Scientist: Which surface of our target, a ketosteroid isomerase-related protein from Actinomycetota, does this nanobody cover?

The target is MGEAREITDRLLDAYIAGDRDALVRLYATDAVAETPDAPRIEGGTAIADYLMAVRRAFPDAGRESTTRYESGDTAIDEGFFVGTHTEALITAEGLEVPPTGRSVRLRECNIVTVKDGMAVSHRQYFDQLDLMSQLGLVEPGGDTGSSRDAPSTDTSR

The starting nanobody is QVQLQESGGGLVQAGSSLRLACAATGSTFNIVIMGWYRQAPGKQRGMVAIIQPDGETHYADSVKGRFTISRDNAKNTVYLQMNSLKPEDTATYYCHALSVSIGGRKIPLGNYWGQGTQVTVSS

Computed backbone of the complex, before any changes:
């Protein structure tokens, strides 16, 4: 197990624990992150704050079924982000997504490059449409959400 | 653009009921969540209740069992039935709508707020 793997494991553990101070220490001051909904986050403090905003929206956040790889200075984590959306999520643009009460199990990949004992690059991949669908904000496979999805035999109780 | 218009606020005695309504007009076709927030003097605005298009709801703990949110999707109107009102429920109540548009690889979000309606509950 190399340094990249060790730092990445601590980083993900700190994120799930909601430990902002640990996150700030684990990212280099000039670290850069990229995610589907935040295409460039510059600075270790800014990355930690982004992660904490997500963590606050899902107070029971966790990770499941992680597959871990390492190649040189880069660690790769494949797994699922799990949590229940019970607090508002404020996007980087200042938009509020109201607490939906929905639980998610979102497949994601995290690619972290480490130099001198600190994360300098973090790329995160996940399907935004899948996330929105699990949160009930769009219908799976539909454009507009126009559907005849009323239960055929369900009592309206 | 979406416009939200609240109605139904007023001054009532503790233990009374009120029903708020919020109608959405304009480019309403992408609205996915409607809800009610409230703000008392000196406090931050807080979620009271939200409802999704399929009828799923979420309530603040302080109003569970007393307030009921409902939605008429055909009219893009949301209602808040407020029963067993307490002086602590005194606030300005704001209607909120979240829109979600699907286009390419981006999913743009929109927030819309009404002007608010006053609810005052006296002892």
């Amino acid at each position: 197990m190399g340094e990249a793997r060790e730092i990445t494991d601590r980083l993900l553990d700190a994120y799930i624990a909601g430990d902002r101070d640990a996150l700030v220490r684990l990212y280099a001051t000039d670290a850069v992150a990229e995610t589907p909904d935040a295409p460039r986050i510059e600075g270790g403090t800014a990355i930690a704050d982004y992660l904490m905003a997500v963590r606050r929206a899902f107070p029971d956040a966790g990770r499941e079924s992680t597959t871990r790889y390492e190649s040189g200075d880069t660690a790769i984590d494949e797994g699922f982000f799990v949590g229940t959306h019970t607090e508002a999520l404020i996007t980087a643009e200042g938009l509020e997504v109201p607490p939906t009460g929905r639980s998610v199990r979102l497949r994601e990949c995290n690619i972290v490059t480490v130099k001198d004992g600190m994360a300098v690059s973090h790329r995160q991949y996940f399907d935004q449409l899948d996330l929105m669908s699990q949160l009930g904000l769009v219908e799976p496979g539909g454009d507009t959400g126009s559907s005849r999805d009323a239960p055929s035999t369900d009592t309206s109780r | 653009q979406v416009q939200l218009q609240e109605s139904g606020g007023g001054l009532v005695q503790a233990g009374s009921s009120l029903r708020l309504a919020c109608a959405a007009t304009g480019s309403t076709f992408n609205i996915v969540i409607m809800g009610w927030y409230r703000q008392a003097p000196g406090k931050q605005r807080g979620m009271v209740a939200i409802i999704q298009p399929d009828g799923e709801t979420h309530y603040a703990d302080s109003v569970k069992g007393r307030f009921t949110i409902s939605r008429d999707n055909a009219k893009n109107t949301v209602y808040l039935q407020m029963n067993s009102l307490k002086p602590e429920d005194t606030a300005t109540y704001y209607c909120h709508a979240l829109s979600v548009s699907i286009g390419g690889r981006k999913i743009p979000l929109g927030n819309y707020w009404g002007q608010g309606t006053q609810v005052t509950v006296s002892s």

Colleague: Mainly two stretches of the target. One runs from L95 to R102, around the loop prolines P98 and P99. The other includes helical Q128, L129 and M132, then loop residues L137 and V138. Numbering is sequential, not an antibody scheme. All structures and outcomes here are computed, so experiments could disagree.

Scientist: Before I order I33L/I50D, does it hurt binding?

Colleague: Yes, predicted binding suffers badly. Binder I33 and I50 both rest against target P98, and I33 also meets target L137. The mutant has no reliable pose. Burying aspartate against proline may be costly, but the replacements aren't separated. We keep the parent sequence, our best so far.

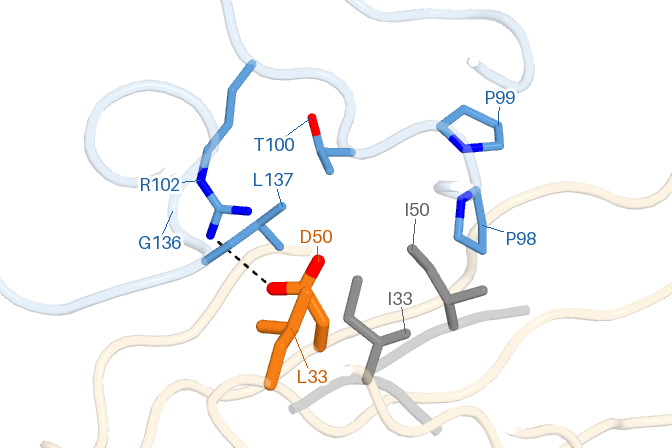
I33L/I50D near target P98 and L137, with old side chains gray, new ones orange and target residues blue. Each close-up shows one of several predicted models, with close polar atoms joined by dashes; only those that persist from model to model count as bonds in the text.

Scientist: Would I102V/G103T bind any differently?

Colleague: Yes, more strongly in the prediction, so it becomes the parent sequence. In CDR3, I102 lies against target V138, whereas valine only grazes target L129, V138 and G142. Position 103 has no lasting contact either way, so contacts don't explain the gain.

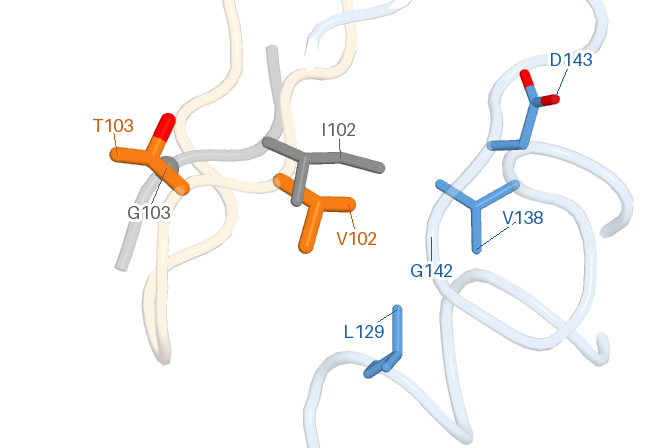
I102V/G103T near target L129, V138 and G142.

Scientist: Tell me plainly whether I107V helps or harms.

Colleague: It helps predicted binding and is carried forward. This CDR3 residue keeps its contacts with target Q128, L129 and M132, and its backbone gains a hydrogen bond to Q128. Binder V102 now settles against target L129 and V138, while binder R105 forms a salt bridge with target D127. The smaller side chain may let the loop seat better.

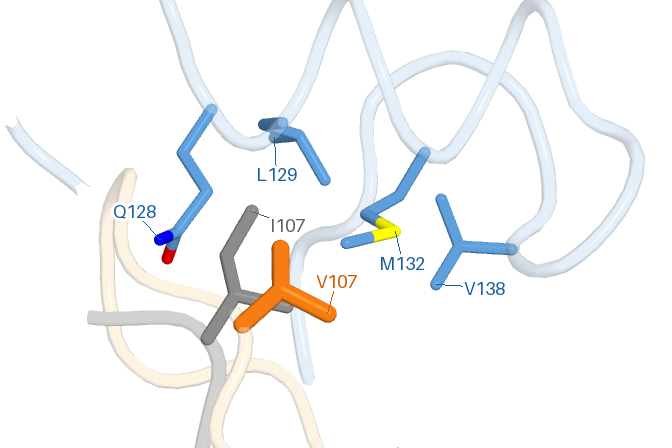
I107V beside target Q128, L129 and M132.

Scientist: Does Q52M/H58R favour binding or disfavour it?

Colleague: It favours modelled binding, and both CDR2 replacements join the parent sequence. Q52, by now hydrogen-bonded to the backbone of target T100, becomes a methionine lying against that residue. H58 rests on target P99, whereas arginine hydrogen-bonds to its backbone and lines target T100 and G101. Long, flexible side chains may follow this stretch well, though neither earns separate credit.

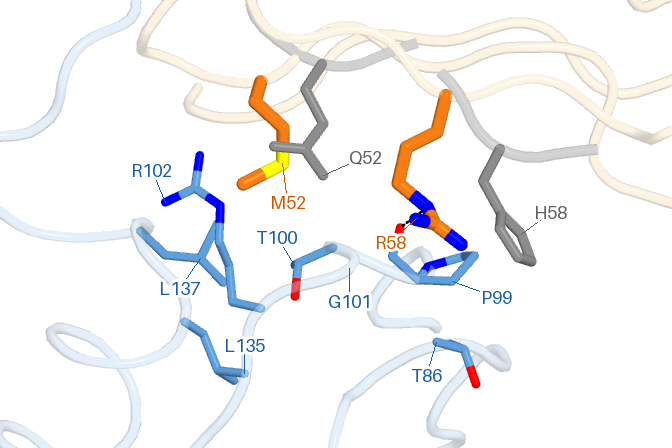
Q52M/H58R near target P99, T100 and G101.

Scientist: Before R105T/V107E goes on the order sheet, does it hurt?

Colleague: Yes, predicted binding falls sharply, so we drop it. Both positions disengage, losing the salt bridge to target D127 and their hold on the helix. Glutamate probably suits the greasy surface of target L129 and M132 poorly.

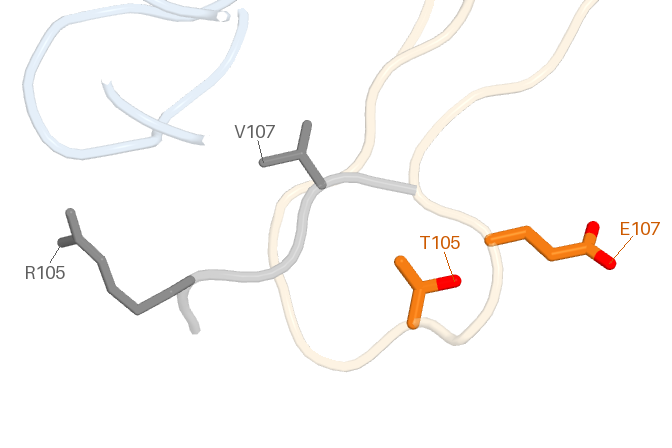
R105T/V107E, with the old binder laid onto the new pose.

Scientist: Would R58Y/V107I bind differently from the parent sequence?

Colleague: Yes, far more weakly by prediction, so neither is kept. Tyrosine touches target P99 and bonds to the backbone of target T86, replacing arginine's contacts. Isoleucine loses the hydrogen bond to target Q128, and binder R105 disengages. Undoing the helpful I107V plausibly explains part of the loss.

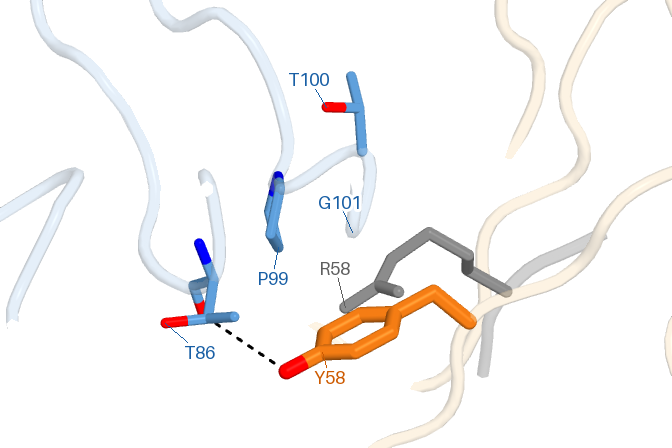
R58Y near target T86, P99, T100 and G101.

Scientist: Plainly, does I31D/V102I help or harm?

Colleague: It greatly harms predicted binding, and the parent sequence stands. I31 in CDR1 has no stable contact, while V102 meets target L129 and V138. Without a trustworthy pose for the mutant, the cause stays unclear.

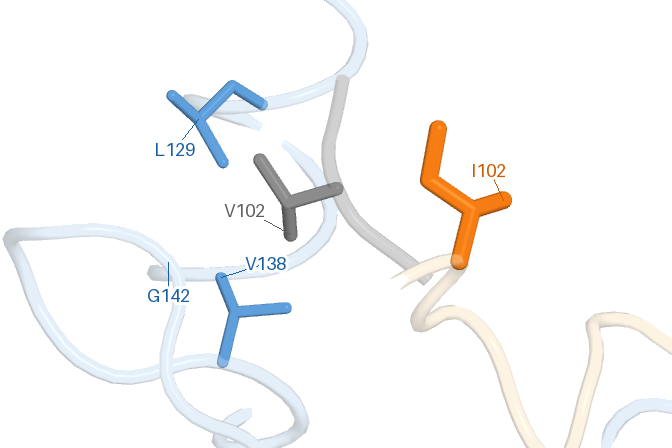
V102I laid onto the earlier design's pose, near target L129, V138 and G142.

Scientist: Is P53S favourable or unfavourable?

Colleague: Neither, the prediction suggests, so proline stays. This CDR2 residue only brushes target G136, and serine finds no steady partner. The pose shifts, but there seems little to lose here.

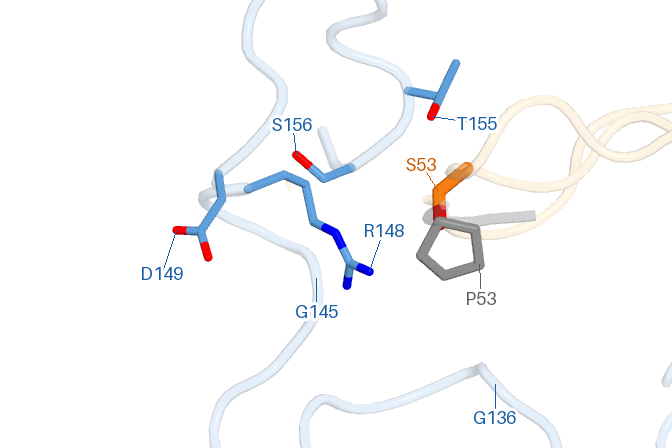
P53S near target G136 and G145.

Scientist: Before I order V32T, does it cost any binding?

Colleague: No, it's predicted to be essentially neutral, and we retain valine. Similarly shaped threonine keeps this CDR1 contact with target L137 but loses target T144. Binder R105 also loses its salt bridge, suggesting that bridge isn't decisive alone.

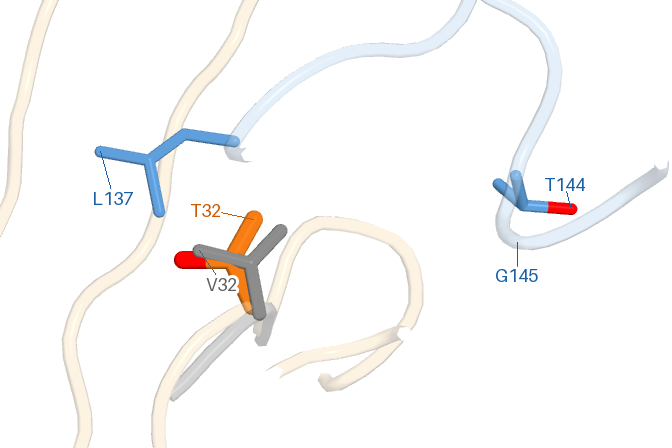
V32T beside target L137 and T144.

Scientist: Would I50E/V100L change binding?

Colleague: Yes, it's expected to be much weaker, so we pass. In CDR3, leucine trades target T144 for M132, L137 and V138. Glutamate, however, only skims target P98, where isoleucine sits snugly. As with the earlier aspartate, a charge may be unwelcome there, although neither appears alone.

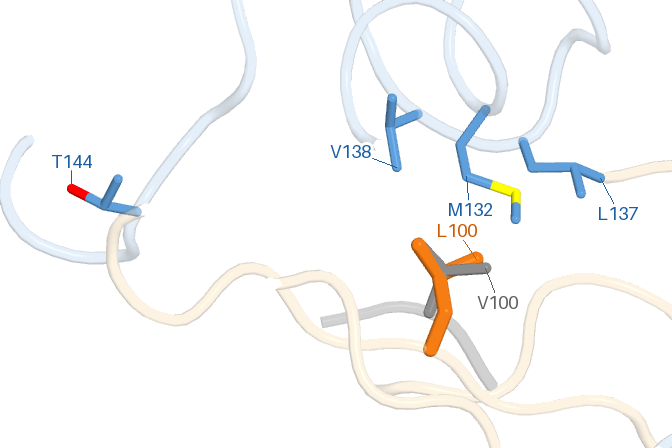
V100L among target M132, L137, V138 and T144.

Scientist: Tell me whether I33W/R58P helps or harms.

Colleague: It harms modelled binding severely and is discarded. No dependable pose emerges. Tryptophan might crowd target P98 and L137, where isoleucine fits, and proline cannot supply arginine's side-chain hydrogen bond to target P99.

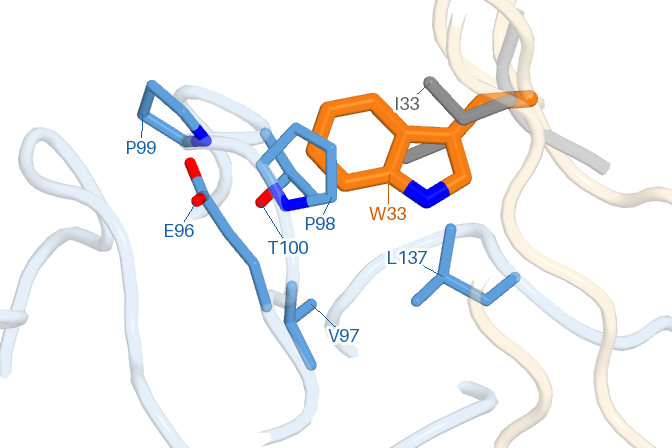
I33W laid onto the earlier design's pose, near target P98 and L137.

Scientist: Does V102F favour binding or disfavour it?

Colleague: It disfavours predicted binding, so valine remains. Phenylalanine keeps target L129 and V138 and adds T144, but binder R105 loses target D127 and L129. The ring may unsettle the loop despite touching more surface.

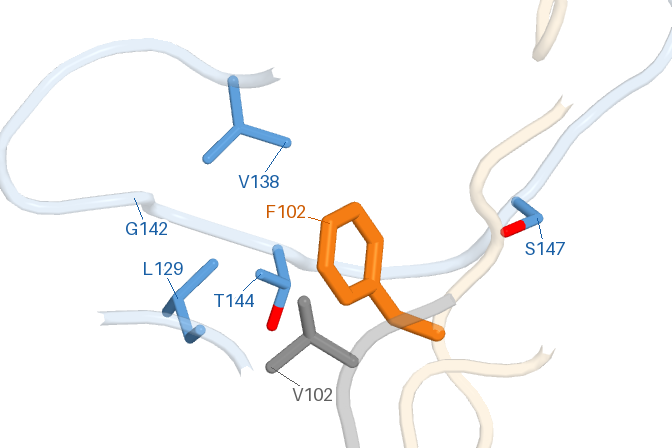
V102F near target L129, V138 and T144.

Scientist: If I order F29I/L98I, should I expect binding to suffer?

Colleague: Yes, the computed loss is large, so neither carries forward. Binder position 29 loses faint contacts with target T144 and S146. Binder I98 still meets target P98, but binder N111 stops nestling against target E96. These modest changes don't readily explain so large a drop.

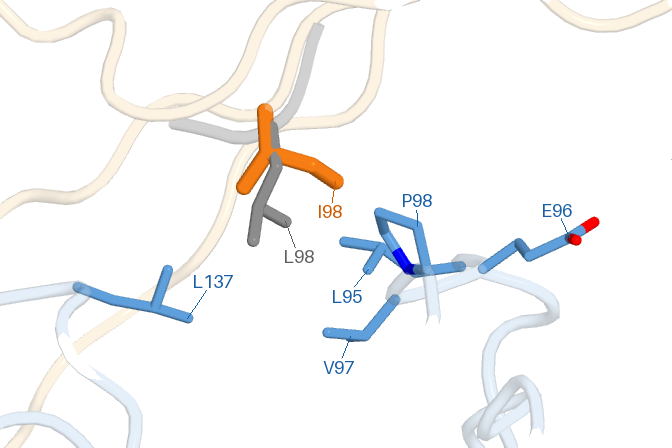
L98I near target E96, P98 and L137.

Scientist: Would G104W/V107M bind any differently?

Colleague: Yes, more weakly in the model, leaving the parent sequence unchanged. Glycine grazes target L129, while tryptophan finds no lasting contact. Methionine still covers the helix but loses the hydrogen bond to target Q128, and binder V102 and R105 leave target L129. Extra bulk may prevent close seating.

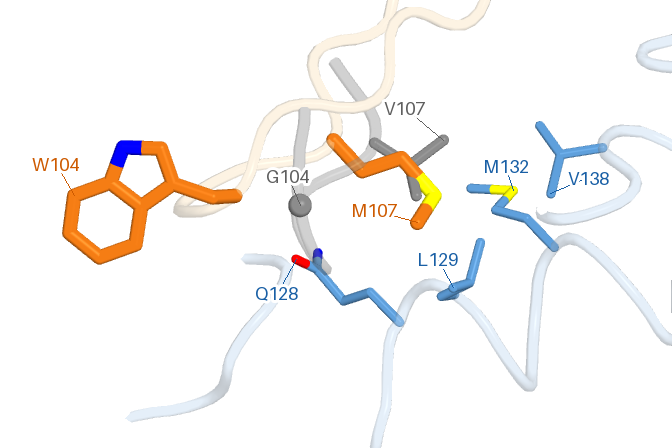
G104W/V107M near target Q128, L129 and M132.

Scientist: Give it to me plainly: does G104L/V107N help or harm?

Colleague: It harms predicted binding and is set aside. Neither new residue holds the target, so position 107's grip on the helix disappears. The pose shifts, with binder V100 and P108 replacing L109 against target M132. Asparagine is probably too polar for valine's place.

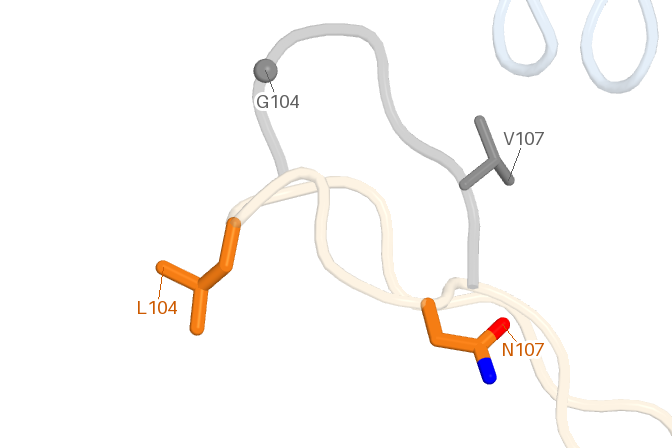
G104L/V107N, with the old binder laid onto the new pose.

Scientist: Does I31H/R105Q work for binding or against it?

Colleague: Strongly against, by prediction, so it isn't adopted. Unlike isoleucine, histidine engages target V138 and E139, but glutamine loses arginine's contacts with target D127 and L129. The pose moves, and binder Y37 loses target E96. The new contacts may come at the expense of better ones.

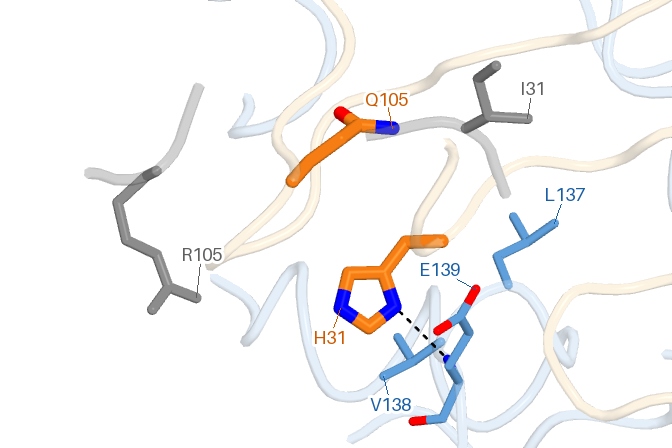
I31H/R105Q near target L137, V138 and E139, with the old binder laid onto the new pose.

Scientist: Which design is best overall?

Colleague: The one carrying Q52M/H58R/I102V/G103T/I107V. It has a confidently modelled interface and is predicted to bind far better than the start.

Its sequence is QVQLQESGGGLVQAGSSLRLACAATGSTFNIVIMGWYRQAPGKQRGMVAIIMPDGETRYADSVKGRFTISRDNAKNTVYLQMNSLKPEDTATYYCHALSVSVTGRKVPLGNYWGQGTQVTVSS

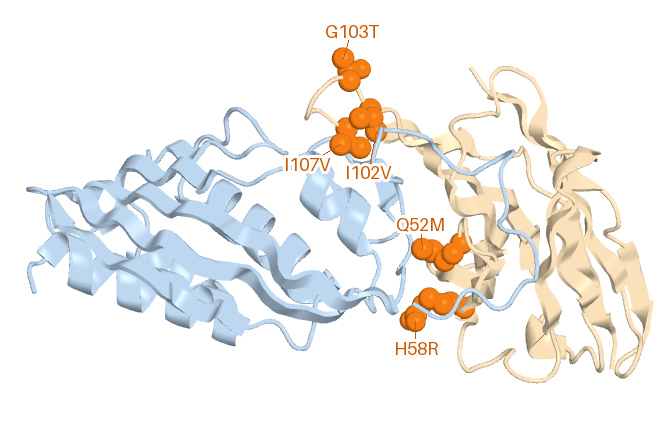
The final complex, with the target pale blue, the binder pale orange and side chains differing from the start as orange spheres.

Scientist: So what does this target want from a binder?

Colleague: The predictions favour a largely nonpolar cradle for target P98, made by binder I33, I50, H96 and L98. Polar contacts surround it: binder Y37 and N111 hydrogen-bond to target E96, while binder D54 and E56 pair with target R102. Binder M52 and R58, favoured as a pair, lay long side chains along target P99 to G101.

Against the target helix and V138, they favour compact hydrophobic residues at binder positions 102 and 107, with the clearest evidence for valine at 107. Binder R105 supplies a partner for target D127, though that bridge seems dispensable.

They argue against extra bulk at binder 102 or 107 and, more tentatively because the replacements come paired, against acids at 50 or polar residues at 107. Added contacts alone are a poor guide, so check what neighbouring residues lose.